Editing a nanobody against Cystatin A3

A glutamate stands on a strand of Cystatin A3, a protein from the Acytosteliaceae, offering a negative charge to a binding site that also includes valines, prolines and a leucine. Our binder is a nanobody that meets this site with its three loops, CDR1, CDR2 and CDR3, and part of its framework. All structures and binding outcomes here are computed, and none has been measured.

The target sequence: MLGSIKPHEVDAEVIAAVNAVRADSKLAAIQGSFVPVQAGSQVVAGTNYFVKVEVNGGFVHLRIFKALNGEYSLHSIQEGKTLEEPITYF

The starting nanobody: QVQLQESGGGLVQPGGSLRLSCAASGSTSNINVMGWYRQDPGKGRELVALINSYGTTDYAGSVKGRFTISRDNAKNTVYLEMSSLKPEDTAVYYCNAIKLLSGMRAKRFWGQGTQVTVSS

Co-folded model of the target and the binder:
């Protein structure tokens, strides 16, 4: 059963997750500032991280999967976000 | 409610240095990110530097190598050490903080700004 997204600090694990996927082709158009500012997590068979990232001119939300074997992958991105909108499942 | 108070602005010659400070007060729990933006007249605010509570930093390309951001989490205070200042660094510098809220929400707070003028 999938639980709700829980608040997760932008800690070393979240930063490692973001760094691991930074070169993904879905992120290729985003240049300049790329600063994680807020995160959430969801336990599955592995962990989904939902990360609000400040970029030039706005915000994006990333969904990053950490597999049980420790590999990270970028599942999807939501662009055109504002700071104030909540992180939600996607 | 978070209040941000900047200090340290002023007039300096090209090549000079300034140190900006910004102290947060009020409901300061869960301030995750602090930083600095700047604004020229007639333009939008541009990012200068950000620092999160873990010390991870990010800088605008135009200030990399010249500006250093740092943070004292215990005092909820952020600093900007500016060196090798150029006339194009002239702007109002605004302190910024992002506070995390319930429901996976966040809110940004701004200071009133401090003028930095680089002129011979």
């Amino acid at each position: 059963m999938l639980g709700s997204i829980k608040p997760h600090e932008v800690d070393a694990e979240v930063i490692a997750a973001v760094n691991a996927v930074r070169a993904d082709s879905k992120l290729a158009a985003i240049q300049g500032s790329f600063v994680p500012v807020q995160a959430g997590s969801q336990v599955v068979a592995g962990t989904n991280y939902f990360v609000k990232v400040e970029v030039n001119g706005g915000f994006v939300h990333l969904r990053i999967f950490k597999a049980l074997n420790g590999e990270y992958s970028l599942h999807s991105i939501q662009e055109g976000k504002t700071l104030e909108e909540p992180i939600t499942y996607f | 409610q978070v209040q941000l108070q900047e200090s340290g602005g002023g007039l300096v010659q090209p090549g000079g240095s300034l140190r900006l400070s910004c102290a947060a007060s009020g409901s300061t729990s869960n301030i995750n990110v602090m930083g600095w933006y700047r604004q020229d007249p007639g333009k939008g605010r541009e990012l200068v530097a950000l620092i999160n509570s873990y010390g991870t930093t990010d800088y605008a390309g135009s200030v990399k190598g010249r500006f250093t951001i740092s943070r004292d989490n215990a005092k909820n205070t952020v600093y900007l050490e500016m060196s090798s200042l150029k006339p194009e660094d002239t702007a109002v510098y605004y302190c910024n903080a992002i506070k995390l809220l319930s429901g996976m929400r966040a809110k940004r707070f701004w200071g009133q700004g401090t003028q930095v003028t680089v002129s011979s």

Numbering runs sequentially along each chain, without an antibody scheme. Every edit is to the nanobody, and each mutant is built from and compared with the template, the best design so far.

Is Tyr54 to Gly in CDR2, with Arg108 to Trp in CDR3, an upgrade over the starting template? No, it is a large predicted downgrade. Tyr54 hydrogen-bonds to the target's Glu9 and rests against Val10 and Asp11, while Arg108 forms a salt bridge with the target's Glu54 and leans on Leu83. The mutant cannot be placed reliably, plausibly because glycine has no side chain and tryptophan no charge.

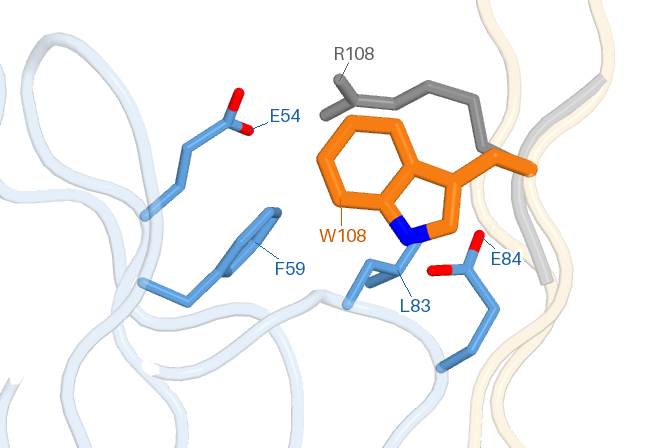
Arg108 to Trp, laid onto the template's pose near the target's Glu54 and Leu83, with the old side chain gray, the new one orange and target residues blue. Throughout, dashed lines are the polar contacts of just the one model drawn; the text goes by what most predictions agree on, which may be fewer bonds.

What happens with Met104 to Trp and Ala106 to Gln, both in CDR3? Predicted binding falls sharply. Met104 lies against the target's Pro7 and Ile87, its backbone hydrogen-bonding to Gln38 and Ile87, and Ala106 touches the target's Leu83. Both replacements are bulkier and might crowd the loop, but the mutant's placement is too uncertain to tell.

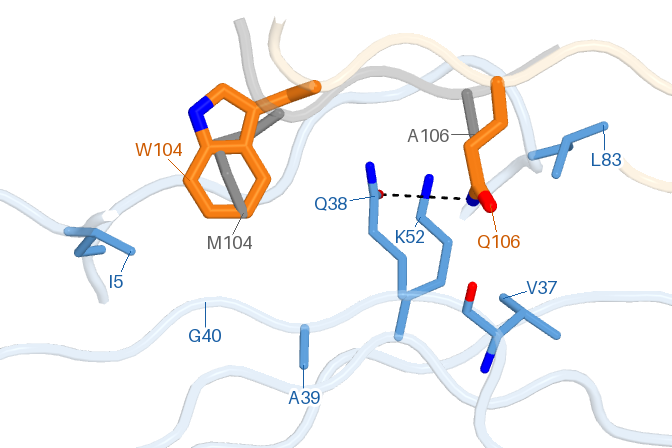
Met104 to Trp and Ala106 to Gln, with the target's Ile5, Gln38 and Leu83.

Does combining Asp58 to Ser, Met104 to Tyr and Arg108 to Asp improve binding? No, the prediction is far worse. Asp58, in CDR2, normally contacts the target's Val35. There is no dependable model of this complex, though an acid at 108 would be expected to repel the target's Glu54.

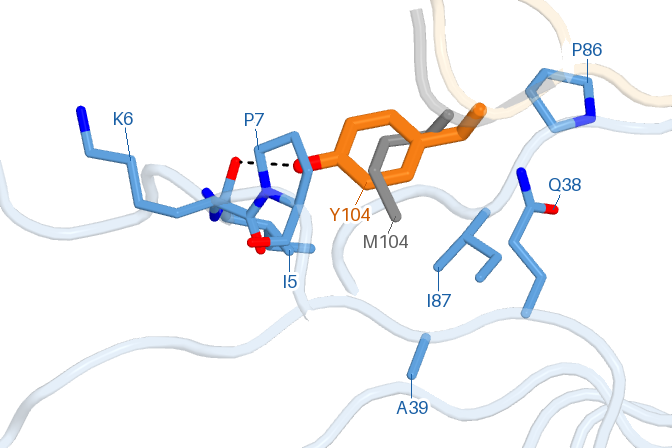
Met104 to Tyr, with the target's Pro7, Gln38 and Ile87.

Are Thr56 to Arg in CDR2 and Ile98 to Leu in CDR3 an upgrade? No, they are a predicted sideways move. Arginine settles against the target's Ile15, which threonine only grazes. Leucine covers the target's Val37 and Leu83 just as isoleucine does, suggesting that either oily shape fits. The template stays.

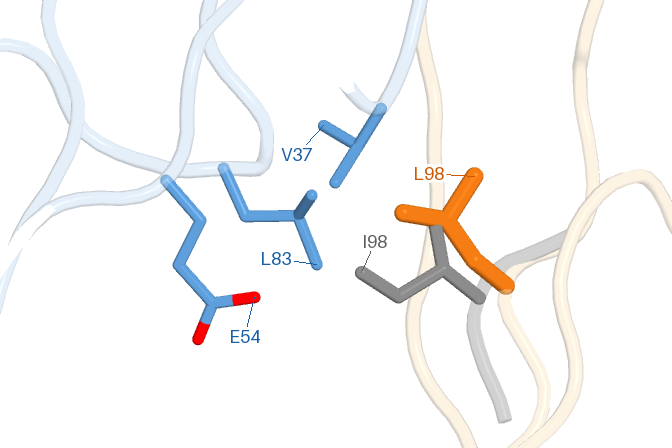
Ile98 to Leu, with the target's Val37 and Leu83.

What follows from Gly103 to Ser, Met104 to Ser and Arg108 to Glu, all in CDR3? Computed binding drops steeply, and no convincing arrangement emerges. Gly103 only brushes the target's Pro86. Likelier causes are the lost nonpolar bulk at 104 and another negative charge facing the target's Glu54.

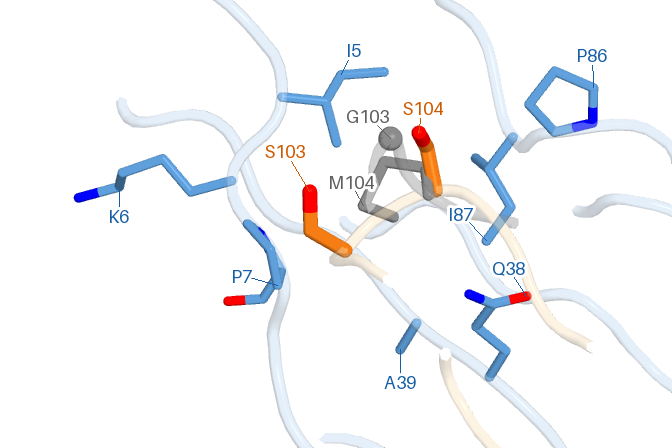
Met104 to Ser and Gly103 to Ser, laid onto the template's pose by the target's Pro7, Pro86 and Ile87.

Do Asn32 to Leu in CDR1 and Tyr54 to Arg help? No, the prediction is roughly neutral. Leucine gives up asparagine's hydrogen bond to the backbone of the target's Val37 and meets Gln38 instead. Arginine lies along the target's Glu9 without a salt bridge. Nearby, the nanobody's Ser53 gains a hydrogen bond to that glutamate, and its Leu47 replaces Leu50 and Asp58 against the target's Val35. Gains and losses seem to cancel, and the template is unchanged.

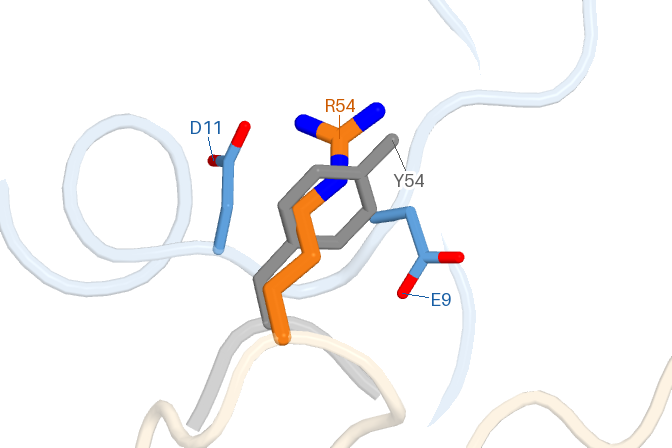
Tyr54 to Arg near the target's Glu9 and Asp11, with the old binder laid onto the new pose.

Is Tyr54 to Met, with Leu100 to Ile and Lys107 to Trp in CDR3, an upgrade? No, it is a predicted downgrade. Methionine keeps contact with the target's Asp11 but loses Glu9 and Val10. Position 100 still meets the target's Gln38, and 107 still only skims Leu83, while the nanobody's Arg105 leaves the target's Pro86. Losing a polar partner for Glu9 may contribute.

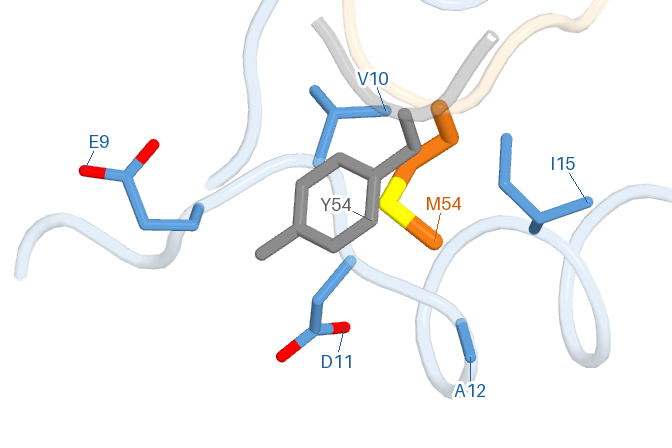
Tyr54 to Met, with the target's Glu9, Val10 and Asp11.

What do Asp58 to Glu and Met104 to Phe do? Predicted binding increases, and this mutant becomes the template. Glutamate keeps the contact with the target's Val35. Phenylalanine retains the target's Pro7 and Ile87 and also reaches Ile5, Lys6, Gly40 and Pro86, while its backbone trades the earlier hydrogen bonds for one to Lys52. A flat ring filling this largely nonpolar pocket is an appealing explanation, although neither edit is tested alone.

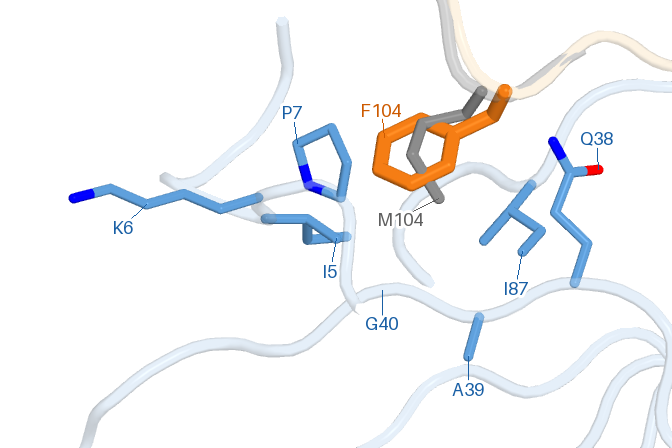
Met104 to Phe, with the target's Ile5, Lys6, Pro7, Gly40 and Ile87.

Does the new template improve with Tyr54 to Arg, Phe104 to Leu and Ala106 to Leu? No, it is predicted to bind much more weakly, and the complex cannot be modelled with assurance. Arginine at 54 was tolerated earlier, so suspicion falls on CDR3, where leucine may underfill the pocket at 104 or crowd the target's Leu83 at 106.

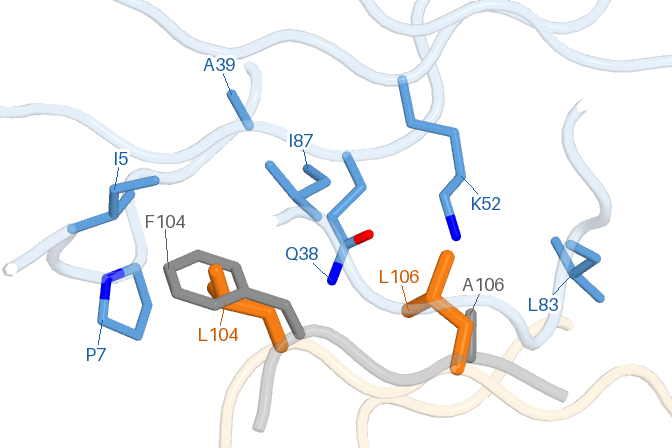
Phe104 to Leu and Ala106 to Leu, with the target's Pro7, Leu83 and Ile87.

Is the trio of Ile98 to Pro, Leu100 to Thr and Phe104 to Ala an upgrade? No, it is a steep predicted downgrade, with no trustworthy fit. All three shrink CDR3 side chains that cover the target, at Val37 and Leu83, at Gln38, and around Pro7 respectively. Proline also restricts the backbone, so several causes are possible.

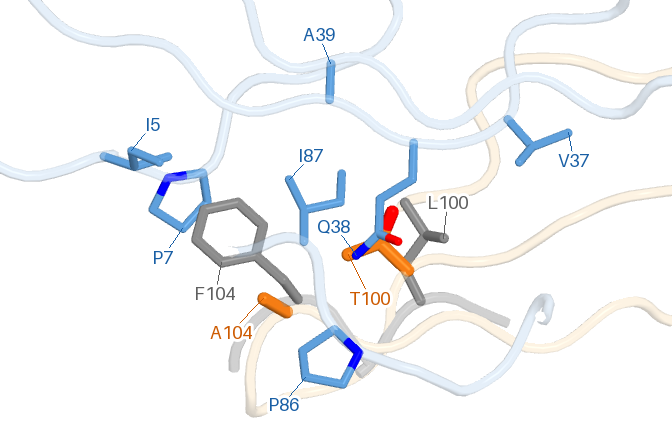
Phe104 to Ala and Leu100 to Thr, with the target's Pro7, Gln38 and Ile87.

What happens with Asn30 to Gly in CDR1, Tyr54 to Arg and Thr56 to Ile? Computed binding increases, and all three edits enter the template. Position 30 makes no lasting contact in either form. Arginine now forms a salt bridge with the target's Glu9, and isoleucine rests on Asp11 and Ile15, although the nanobody's Asn32 loses its backbone partner. Charge pairing beside added nonpolar contact could explain the gain. Arginine may need the right neighbors, since it did not lift the earlier mutants above their templates.

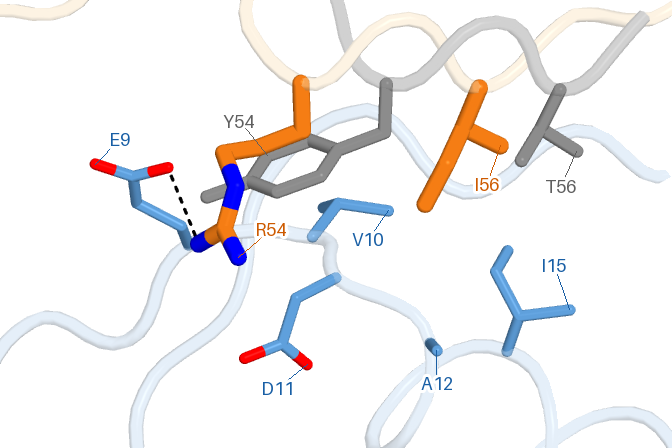
Tyr54 to Arg and Thr56 to Ile, with the target's Glu9, Asp11 and Ile15.

Do Glu58 to Leu and Gly103 to Ile improve binding? No, they make the prediction far worse. Leucine still meets the target's Val35, and isoleucine gains contact with Pro7, so the contacts do not explain the loss. Perhaps CDR3 needs a backbone shape that glycine adopts more easily.

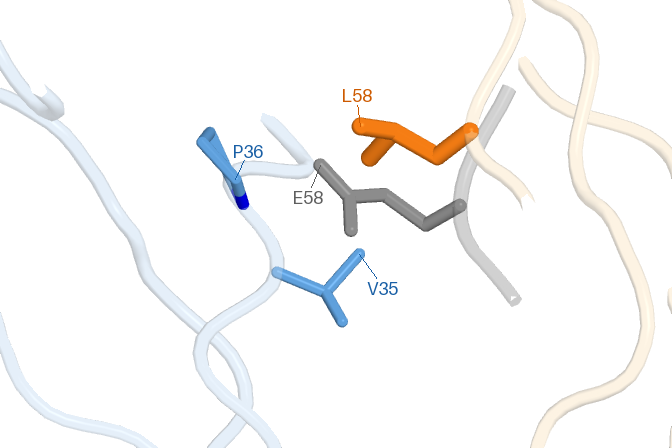
Glu58 to Leu, with the target's Val35 and Pro36.

Are Ile98 to Pro and Arg105 to Lys an upgrade? No, they are a large computed downgrade, leaving the binding position unresolved. Arg105 hydrogen-bonds to the target's Gln38 through its backbone, which lysine could also do. Proline is the stronger suspect, as it could distort the base of CDR3 over the target's Val37 and Leu83.

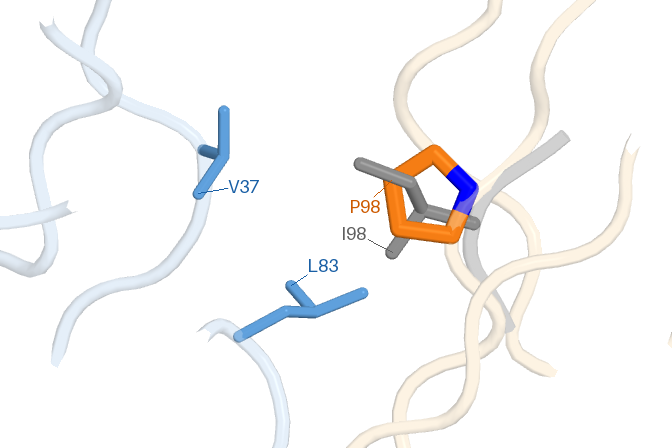
Ile98 to Pro, with the target's Val37 and Leu83.

What comes of Phe104 to Tyr, Arg105 to Ser and Arg108 to Leu? Predicted binding decreases greatly, and again no firm structure results. Tyrosine brings a hydroxyl to a mostly nonpolar pocket, serine removes a positive charge, and leucine cannot form a salt bridge with the target's Glu54. Their effects cannot be separated.

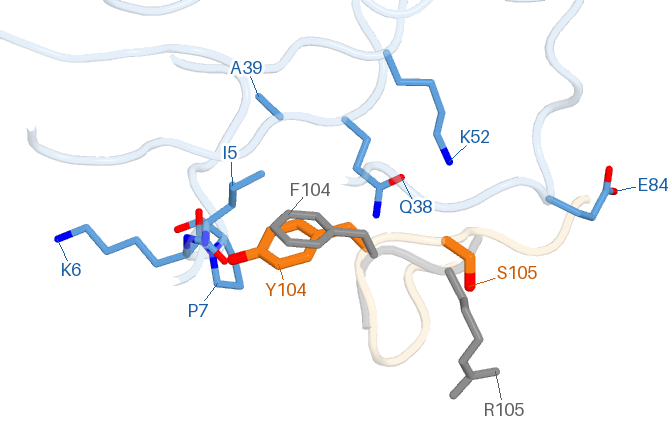
Phe104 to Tyr and Arg105 to Ser, laid onto the template's pose by the target's Pro7, Gln38 and Glu84.

Does Ser53 to Asp in CDR2, with Arg108 to Ser, help? No, modelled binding is much worse. Ser108 loses the salt bridge to the target's Glu54 and only grazes Leu83 and Glu84, and the nanobody's Ile98 slips off the target's Val37. Asp53 loses serine's faint contact with the target's Glu9, perhaps through repulsion. Both edits make the nanobody more negative beside target acids.

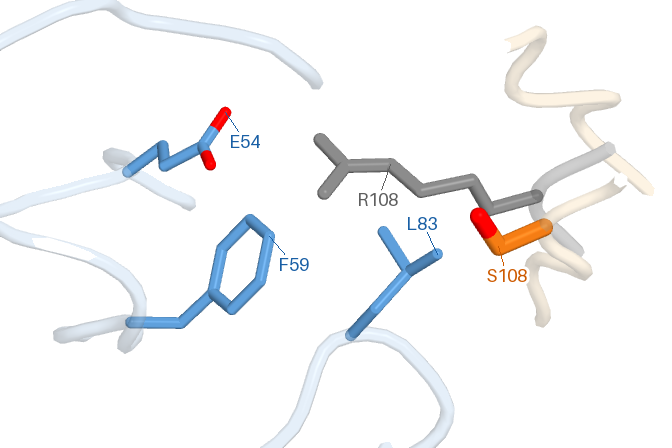
Arg108 to Ser, with the target's Glu54, Phe59 and Leu83.

Is Lys107 to Tyr with Arg108 to Trp an upgrade? No, it is a severe predicted downgrade, without a credible complex. Lys107 hardly contacts the target, and an aromatic there earlier accompanied a milder loss. That points toward 108, where a ring can supply bulk but cannot balance the charge of the target's Glu54.

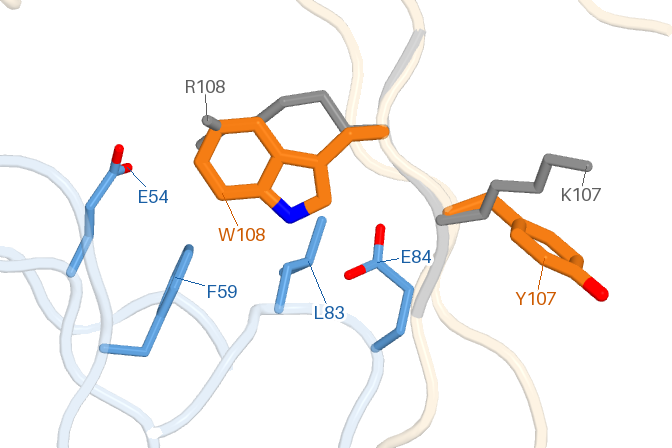
Arg108 to Trp and Lys107 to Tyr, laid onto the template's pose by the target's Glu54 and Leu83.

What happens with Gly103 to Ser, Phe104 to Gly and Arg105 to Met? Computed binding falls a long way. Ser103 makes no steady contact, and Gly104 vacates the pocket, making only a backbone hydrogen bond to the target's Gln38. Met105 exchanges its bond to that glutamine for contact with Pro86, and the nanobody's Ala106 pairs backbones with the target's Glu84. These new contacts apparently cannot make up for what is lost.

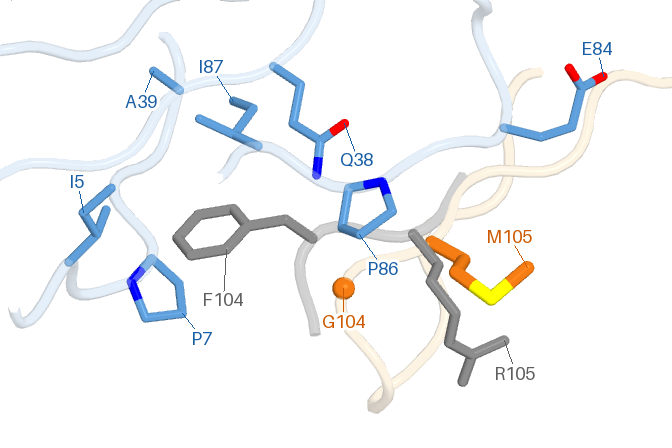
Phe104 to Gly and Arg105 to Met, with the target's Pro7, Gln38 and Pro86.

Do Ser53 to Thr, Arg54 to Ser and Phe104 to Trp improve binding? No, the prediction is far worse. Tryptophan keeps all of phenylalanine's partners and adds the target's Ala39, and position 53 stays marginal. Ser54, however, loses the salt bridge to the target's Glu9. That is the clearest loss, though the larger ring may also fit poorly.

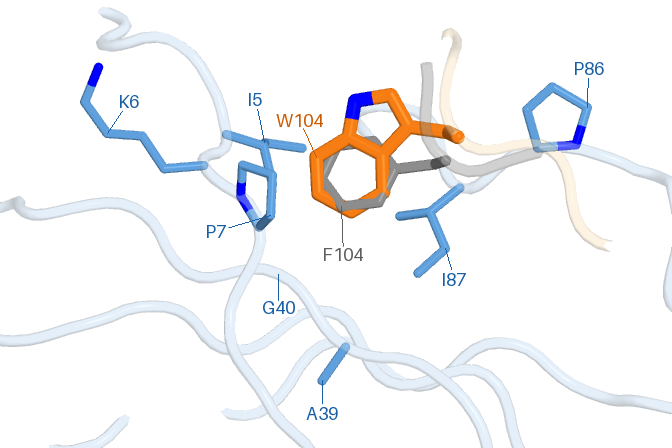
Phe104 to Trp, with the target's Pro7, Ala39 and Ile87.

The best design therefore carries Asn30 to Gly, Tyr54 to Arg, Thr56 to Ile, Asp58 to Glu and Met104 to Phe. It is predicted to bind far better than the start, through a confidently modelled interface.

Its sequence: QVQLQESGGGLVQPGGSLRLSCAASGSTSGINVMGWYRQDPGKGRELVALINSRGITEYAGSVKGRFTISRDNAKNTVYLEMSSLKPEDTAVYYCNAIKLLSGFRAKRFWGQGTQVTVSS

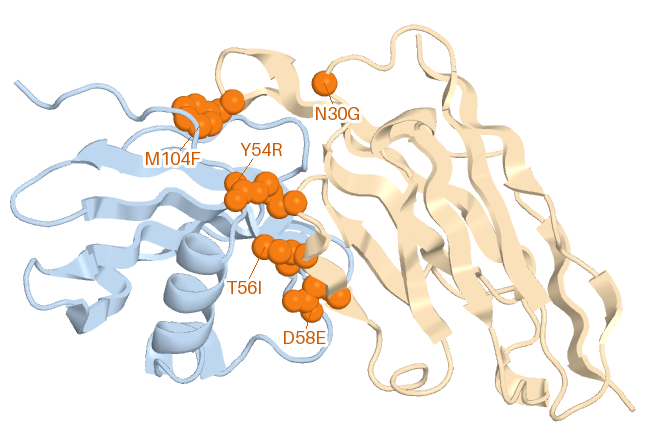
The whole final complex, with the target pale blue, the nanobody pale orange and the side chains that differ from the start as orange spheres.

What does this target want? The predictions favor positive charges at its glutamates, with the nanobody's Arg108 paired to the target's Glu54 and its Arg54 to the target's Glu9. They favor phenylalanine at 104, in the pocket lined by the target's Ile5, Pro7, Pro86 and Ile87. They also favor isoleucine at 56 against the target's Ile15, and isoleucine or leucine at 98 over Val37 and Leu83. In support, the nanobody's Tyr37 hydrogen-bonds to the target's Glu54, Glu58 meets Val35, and Leu100 and the Arg105 backbone hold Gln38.

The predictions disfavor replacing Arg108, especially with an acid, swapping Phe104 for a smaller or larger residue, placing proline at 98, and enlarging Gly103 or Ala106. Because every mutant combines edits, these preferences are inferred from patterns across mutants, and no single edit is shown to be responsible.